Student: The target is a DUF523 domain-containing protein from Bacillota: MILVSACLLGDNCKYNGGNNYTKEIARLKRDIVLPVCPEELGGLLTPRLPAQFDRADGEALLDGRCKVWDAKGNDVTQNFLSGAAKALAMAQRRGVHTAILKERSPSCGVSSVYITERGTAPVVGMGVTAALLKKNGIKVLSDEKLHQWLPLIERDL

The starting minibinder is: DEEEEEESESEELQKKINKLIIDAIVFLVLKEDEGLSDEELKKAAKDYIEKNAKKDKELSGKVPIVFEKAVIFFLESKKNQSKINKKQEKEEQ

A model of the two together, with the target as the first chain:
């Protein structure tokens, strides 16, 4: 069972109501895929205002050292925390060992995220859900590195 | 009565609160799969939170806040997902 950011499978759960459909990821068999949108799991609607960290990243948020704010200045930290926790619980219940996550997402970013202090340039860091999954022993894979990991996953199927 | 000490304890306490909220939500999701009613889940979550907060006096004082955020968010996110699905079905009609 592989956890996958739902937008990569064509689910219209991006903040703007769109998706990030990725053909190679969508070809994975449905019975081994657990689609998750942590922001919707955490109680946010689609569409919704875009959100980003004020500083640092998801690891810092788990430690209470930063927050996530939407474009109108609402504090949505608890929504992101709750969604990450629900994603982890779903992963543990289903025996998930690997997650395929959307890069640069404040929930799912694997190696980079956006912060308010840097404007439009991404920084090195993890989304809240990605950080929580990794902290709990789940391998997190970036959608942007699929050429590196996809052959390995298909071999082990 | 020291403001510096209070701020430091507040930051340390917030980390403990976040961890307990996360752990309680994970507990709730796993317990829900066992077929418990919402009232049984609320009782079990309260007992879980109290048990895990007893180790820390400051965290024990925050049990109501942890319960509210963990349980209320759990129940509200279930309702929000249901409303999204029904709204999309109506728009297709």
């Amino acid at each position: 069972m592989i956890l996958v950011s739902a937008c990569l499978l064509g689910d219209n759960c991006k903040y703007n109501g769109g998706n990030n459909y990725t053909k190679e990821i969508a070809r994975l068999k449905r019975d081994i895929v657990l689609p998750v949108c942590p922001e919707e799991l955490g109680g946010l609607l689609t569409p919704r205002l875009p959100a980003q960290f004020d500083r640092a990243d998801g690891e810092a948020l788990l430690d209470g050292r930063c927050k996530v704010w939407d474009a109108k200045g609402n504090d949505v930290t608890q929504n992101f925390l709750s969604g990450a926790a629900k994603a982890l619980a779903m992963a543990q219940r289903r025996g998930v060992h690997t997650a395929i996550l959307k890069e640069r997402s404040p929930s799912c970013g694997v190696s980079s995220v956006y912060i308010t202090e840097r404007g439009t340039a991404p920084v090195v860091g993890m989304g809240v859900t990605a950080a929580l999954l990794k902290k709990n022993g789940i391998k997190v894979l970036s959608d942007e590195k699929l050429h590196q990991w996809l052959p390995l996953i298909e071999r082990d199927l | 009565d020291e403001e510096e000490e209070e701020e430091s304890e507040s930051e340390e306490l917030q980390k403990k609160i976040n961890k307990l909220i996360i752990d309680a939500i994970v507990f709730l999701v796993l317990k829900e799969d066992e077929g418990l009613s919402d009232e049984e889940l609320k009782k079990a979550a309260k007992d879980y939170i109290e048990k895990n907060a007893k180790k820390d006096k400051e965290l024990s004082g925050k049990v109501p806040i942890v319960f509210e955020k963990a349980v209320i968010f759990f129940l509200e996110s279930k309702k929000n997902q249901s409303k999204i699905n029904k709204k999309q079905e109506k728009e297709e009609q």

How does it sit?

Tutor: Every structure and outcome here is computed, not measured. The binder's first helix lays Ile22, Ile25, Val26 and Val29 along the target surface around Leu81, Ala85 and Ala89. Binder Asn18 hydrogen-bonds to the target's Leu61 backbone, and binder Asp33 pairs with target Arg93. The binder's third helix adds Phe73, against target Gln78 and Asn79. This design is our first reference.

Student: p.Ile22Glu + p.Ile25Met + p.Phe73Trp binds about as well as the reference. True or false?

Tutor: False; predicted binding is far worse. The old side chains rest on target residues including Leu81, Ala85 and Gln78, but the mutant has no reliable pose. Charge on a greasy patch is one suspect, though the changes are confounded.

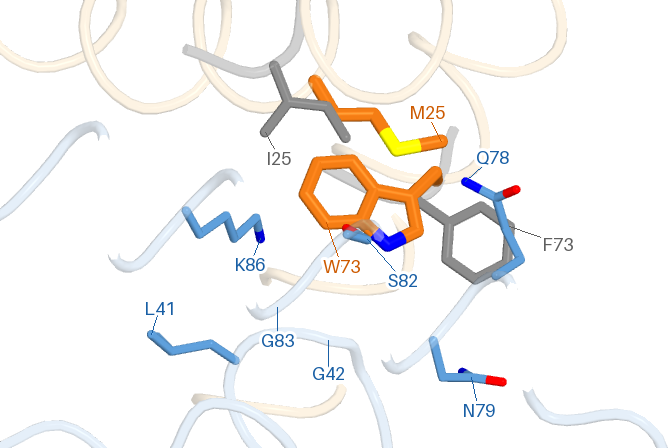
p.Phe73Trp and p.Ile25Met, overlaid on the earlier pose near target Gln78, Asn79 and Ser82, with old side chains gray, new ones orange and target residues blue. Throughout, dashed lines are the polar contacts of just the one model drawn; the text goes by what most predictions agree on, which may be fewer bonds.

Student: Should p.Ile22Met go into affinity maturation?

Tutor: No; predicted binding falls sharply. Isoleucine touches target Leu81, Ala85 and Leu132, while methionine trades Leu132 for Leu62. A flexible, unbranched chain probably fits this patch less snugly.

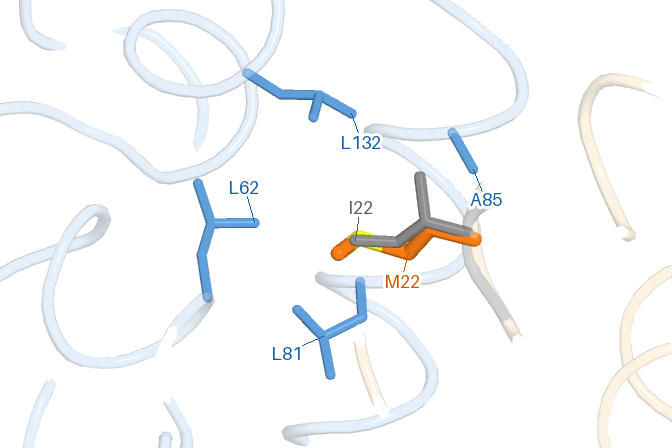
p.Ile22Met beside target Leu62, Leu81, Ala85 and Leu132.

Student: Would p.Ile22Leu strengthen the grip?

Tutor: No, the modelled grip weakens. Leucine keeps target Leu81 but loses Ala85 and Leu132. It is isoleucine's isomer, so the position of the branch appears to matter.

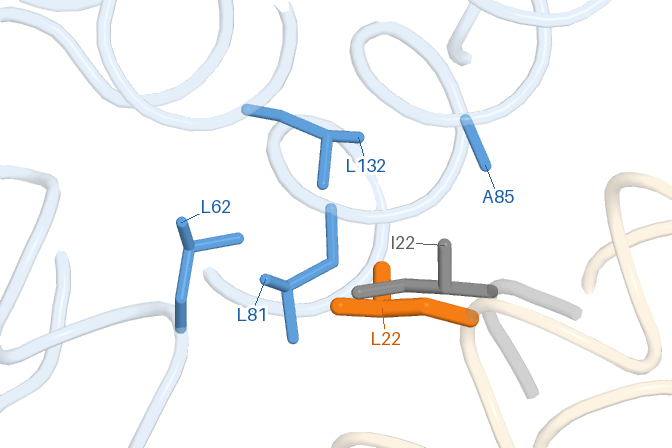
p.Ile22Leu beside target Leu81, Ala85 and Leu132.

Student: Does p.Glu7Leu + p.Leu30Phe + p.Glu34Asp bind more tightly or more loosely?

Tutor: More tightly, by prediction, and it becomes the reference. Leu30 touches only target Arg93, whereas the broad phenylalanine ring also covers Ala89 and Gln92. Binder positions 7 and 34 make no lasting contact, so the ring is the likeliest contributor, though it is not isolated. Binder Ile21 also gains packing, and Lys15 a salt bridge.

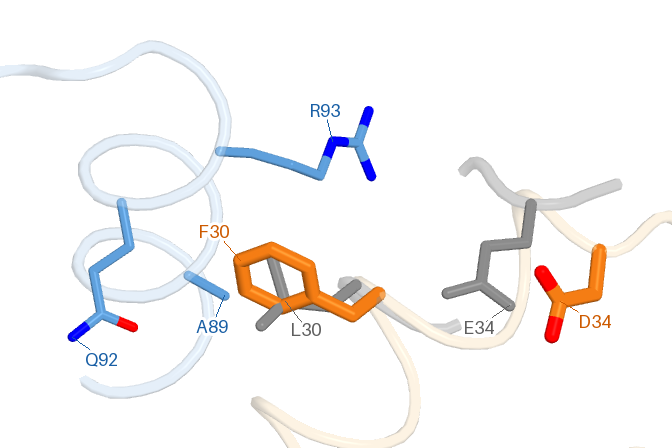
p.Leu30Phe and p.Glu34Asp, with target Ala89, Gln92 and Arg93.

Student: p.Lys15Arg + p.Ile21Val + p.Ile22Leu matches the reference. True or false?

Tutor: False; computed binding is much weaker. Arginine loses lysine's salt bridge to target Asp63, and the shorter valine leaves target Leu81 and only grazes Gln78. Leucine keeps isoleucine's partners this time, but its earlier result leaves it suspect too.

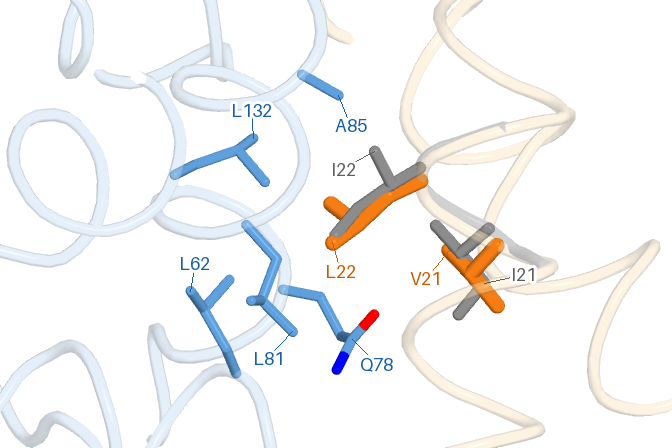
p.Ile22Leu and p.Ile21Val near target Gln78, Leu81, Ala85 and Leu132.

Student: Is p.Lys15Tyr + p.Val26Tyr + p.Phe30Gln worth taking forward?

Tutor: No; it is expected to undermine binding badly. Tyr26 extends beyond target Ala89 to Leu88 and hydrogen-bonds to Gln92. However, Tyr15 cannot form a salt bridge with target Asp63, and Gln30 merely brushes target Arg93. Those losses may outweigh the additions.

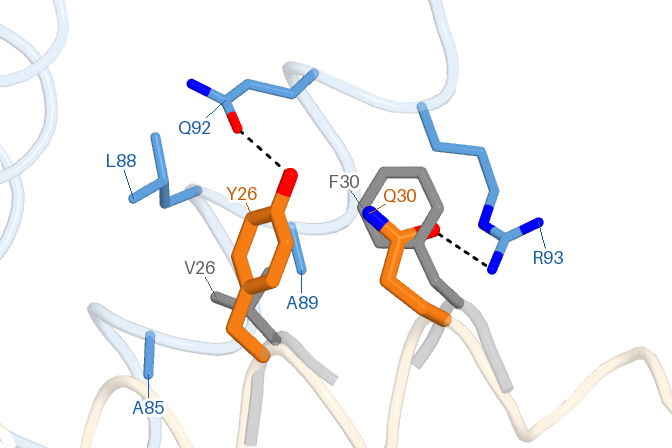
p.Val26Tyr and p.Phe30Gln near target Leu88, Ala89, Gln92 and Arg93.

Student: Would p.Ser77Met tighten the hold?

Tutor: No, predicted binding stays roughly level, so the reference stands. A hydrogen bond to target Lys86 gives way to packing on Gly43, apparently an even exchange.

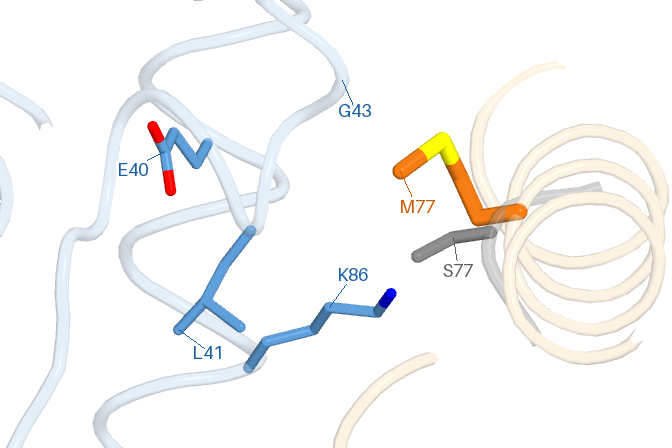
p.Ser77Met near target Gly43 and Lys86.

Student: Is p.Val29Leu tighter or looser?

Tutor: Looser, in the prediction. The side chain keeps target Ala89 but swaps Arg93 for Lys86, while binder Ile21 loses target Gln78 and Leu81. The extra bulk may nudge the helix out of place.

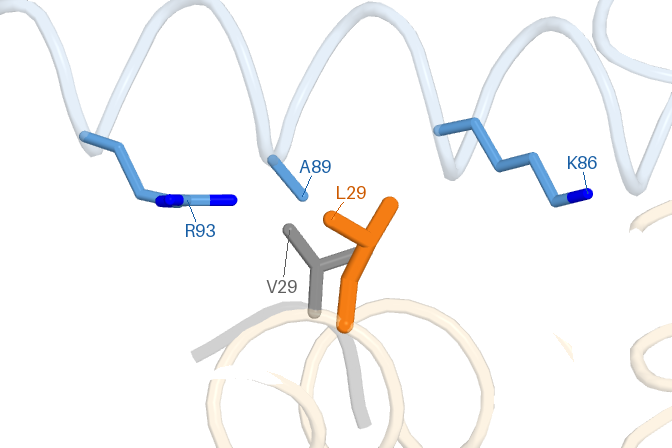
p.Val29Leu beside target Lys86, Ala89 and Arg93.

Student: p.Asp33Glu and the reference bind about equally. True or false?

Tutor: False; the mutant is predicted to bind better and becomes the reference. Aspartate pairs with target Arg93 alone, while glutamate packs against it and forms salt bridges with both Arg93 and Arg94, presumably through its longer reach. Binder Asp34 also pairs with Arg93, though binder Lys15 loses its salt bridge.

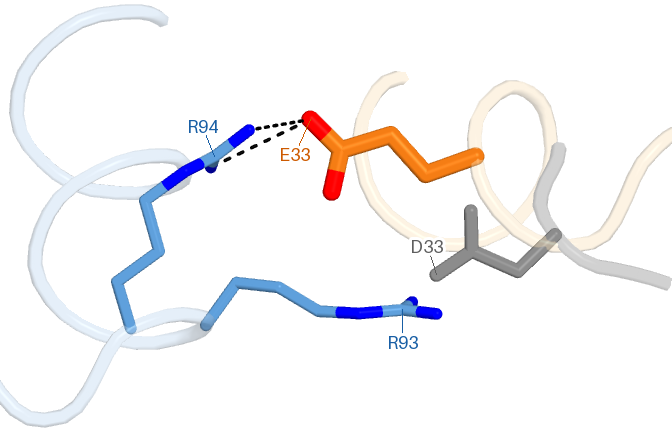
p.Asp33Glu with target Arg93 and Arg94.

Student: Should p.Asn18Ser + p.Lys69Arg + p.Phe73Met be included?

Tutor: No; modelled binding drops steeply. Serine loses asparagine's hydrogen bonds to the target backbone at Leu61 and Leu62, arginine lets go of target Gln78, and methionine trades target Asn79 for Leu81. Any of these could be responsible.

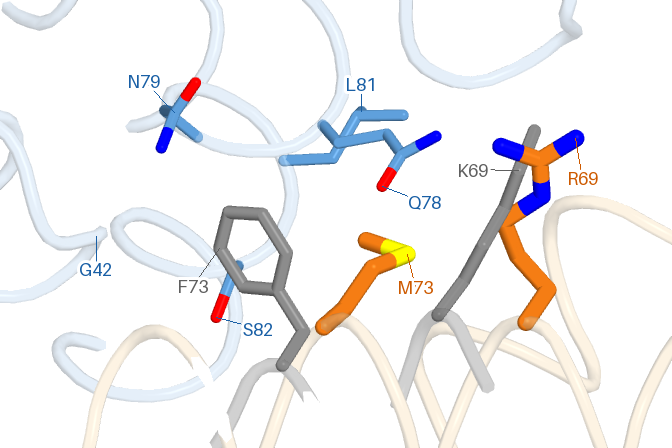
p.Phe73Met and p.Lys69Arg near target Gln78, Asn79, Leu81 and Ser82.

Student: Would p.Ile22Val + p.Phe74Leu + p.Asn80His improve the grip?

Tutor: No, the predicted grip is weaker. Val22 and Leu74 keep their target partners with smaller side chains, while His80 loses asparagine's hydrogen bond to the target's Gly43 backbone. Thinner packing or the missing bond could explain it.

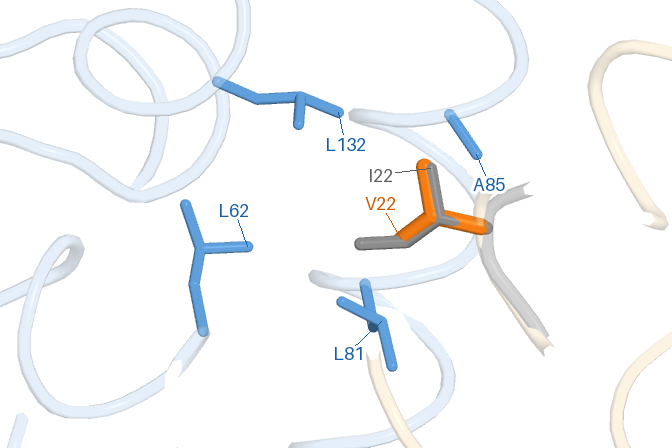
p.Ile22Val beside target Leu81, Ala85 and Leu132.

Student: Does p.Ile22Glu alone bind more tightly or more loosely?

Tutor: Far more loosely, the prediction says, with no dependable pose. Isoleucine's neighbours, target Leu81, Ala85 and Leu132, offer nothing to offset a buried charge. This change could by itself account for the first mutant's result.

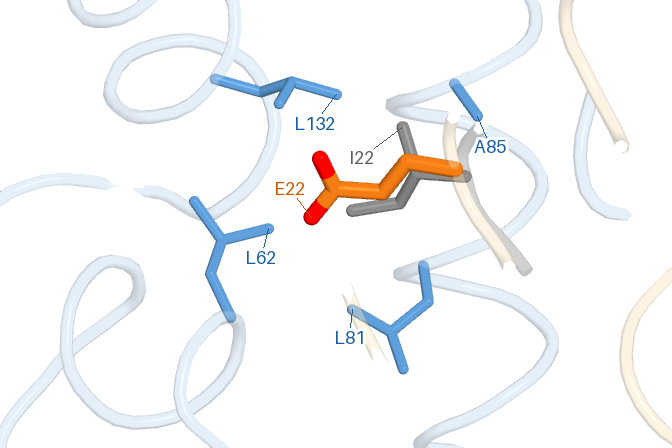
p.Ile22Glu with target Leu62, Leu81, Ala85 and Leu132.

Student: p.Ile84Leu is on a par with the reference. True or false?

Tutor: True, as predicted binding goes. Leucine keeps target Glu40 and loses Leu45, suggesting that this contact matters little. The reference stays.

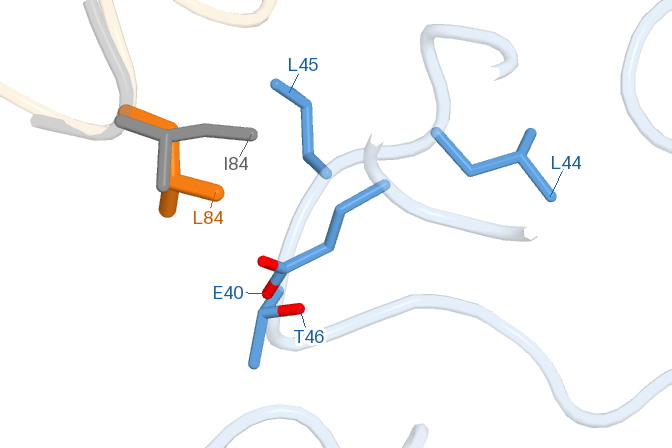
p.Ile84Leu near target Glu40 and Leu45.

Student: Does p.Lys57Pro + p.Glu91Leu + p.Glu92His belong in the next round?

Tutor: It is optional; computed binding seems unaffected, and it is not carried forward. None of these positions holds a steady target contact before or after.

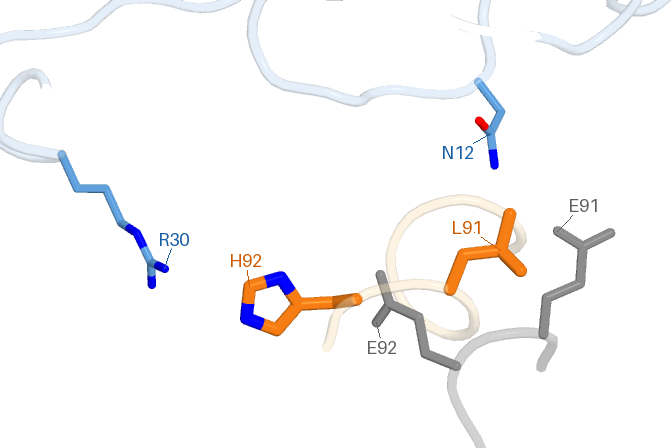
p.Glu91Leu and p.Glu92His, with the old binder overlaid on the new pose, and target Asn12 and Arg30.

Student: Would p.Phe30Tyr + p.Glu33Asp + p.Gln88Arg strengthen binding?

Tutor: No, predicted binding is about the same, and the reference stands. Tyrosine keeps a ring on target Ala89 and Arg93 and hydrogen-bonds to Gln92. Aspartate gives up target Arg94. Where glutamine only skims target Glu40, Arg88 forms a salt bridge and also bonds to the target's Asn12 backbone. Gains and losses may cancel.

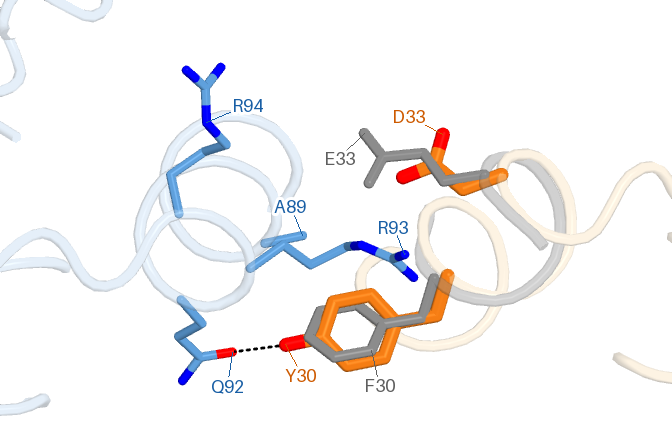
p.Phe30Tyr and p.Glu33Asp with target Ala89, Gln92, Arg93 and Arg94.

Student: Is p.Ser82Val tighter or looser?

Tutor: Neither; it is expected to bind about as well. Binder position 82 has no stable target contact with either side chain.

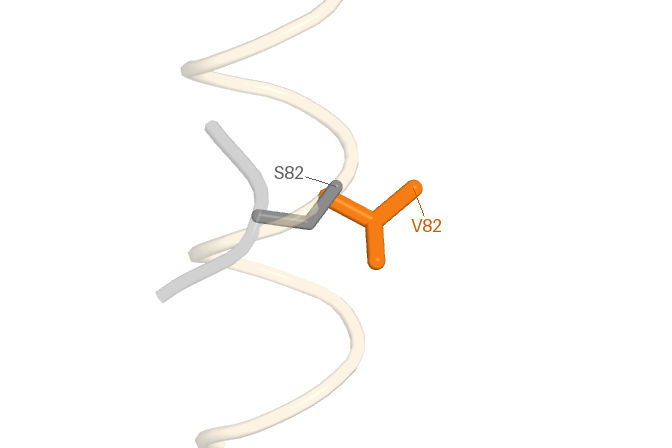
p.Ser82Val, with the old binder overlaid on the new pose and no target residue near enough to draw.

Student: Which design is best overall?

Tutor: The one carrying p.Glu7Leu + p.Leu30Phe + p.Asp33Glu + p.Glu34Asp, predicted to bind far better than the start, with a confidently modelled interface: DEEEEELSESEELQKKINKLIIDAIVFLVFKEEDGLSDEELKKAAKDYIEKNAKKDKELSGKVPIVFEKAVIFFLESKKNQSKINKKQEKEEQ

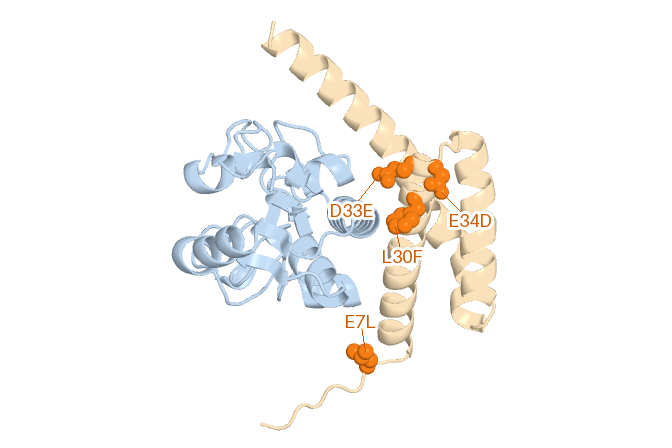
The final complex, with the target pale blue, the binder pale orange and side chains differing from the start as orange spheres.

Student: What does this target want from a binder?

Tutor: The predictions favor isoleucine at binder position 22, against target Leu81, Ala85 and Leu132, and compact valine at 29. They favor glutamate at 33 to reach target Arg93 and Arg94 and, less certainly, an aromatic ring at 30 over target Ala89, Gln92 and Arg93.

Binder Asn18 and Asn80, which bond to the target backbone, seem worth keeping, as do Lys15, Ile21, Ile25, Val26, Lys69, Phe73 and Phe74, although all are tested only in combinations. Binder positions 77, 82 and 84 tolerate the changes tried. Avoid leucine at 29, and avoid leucine, methionine and especially negative charge at 22.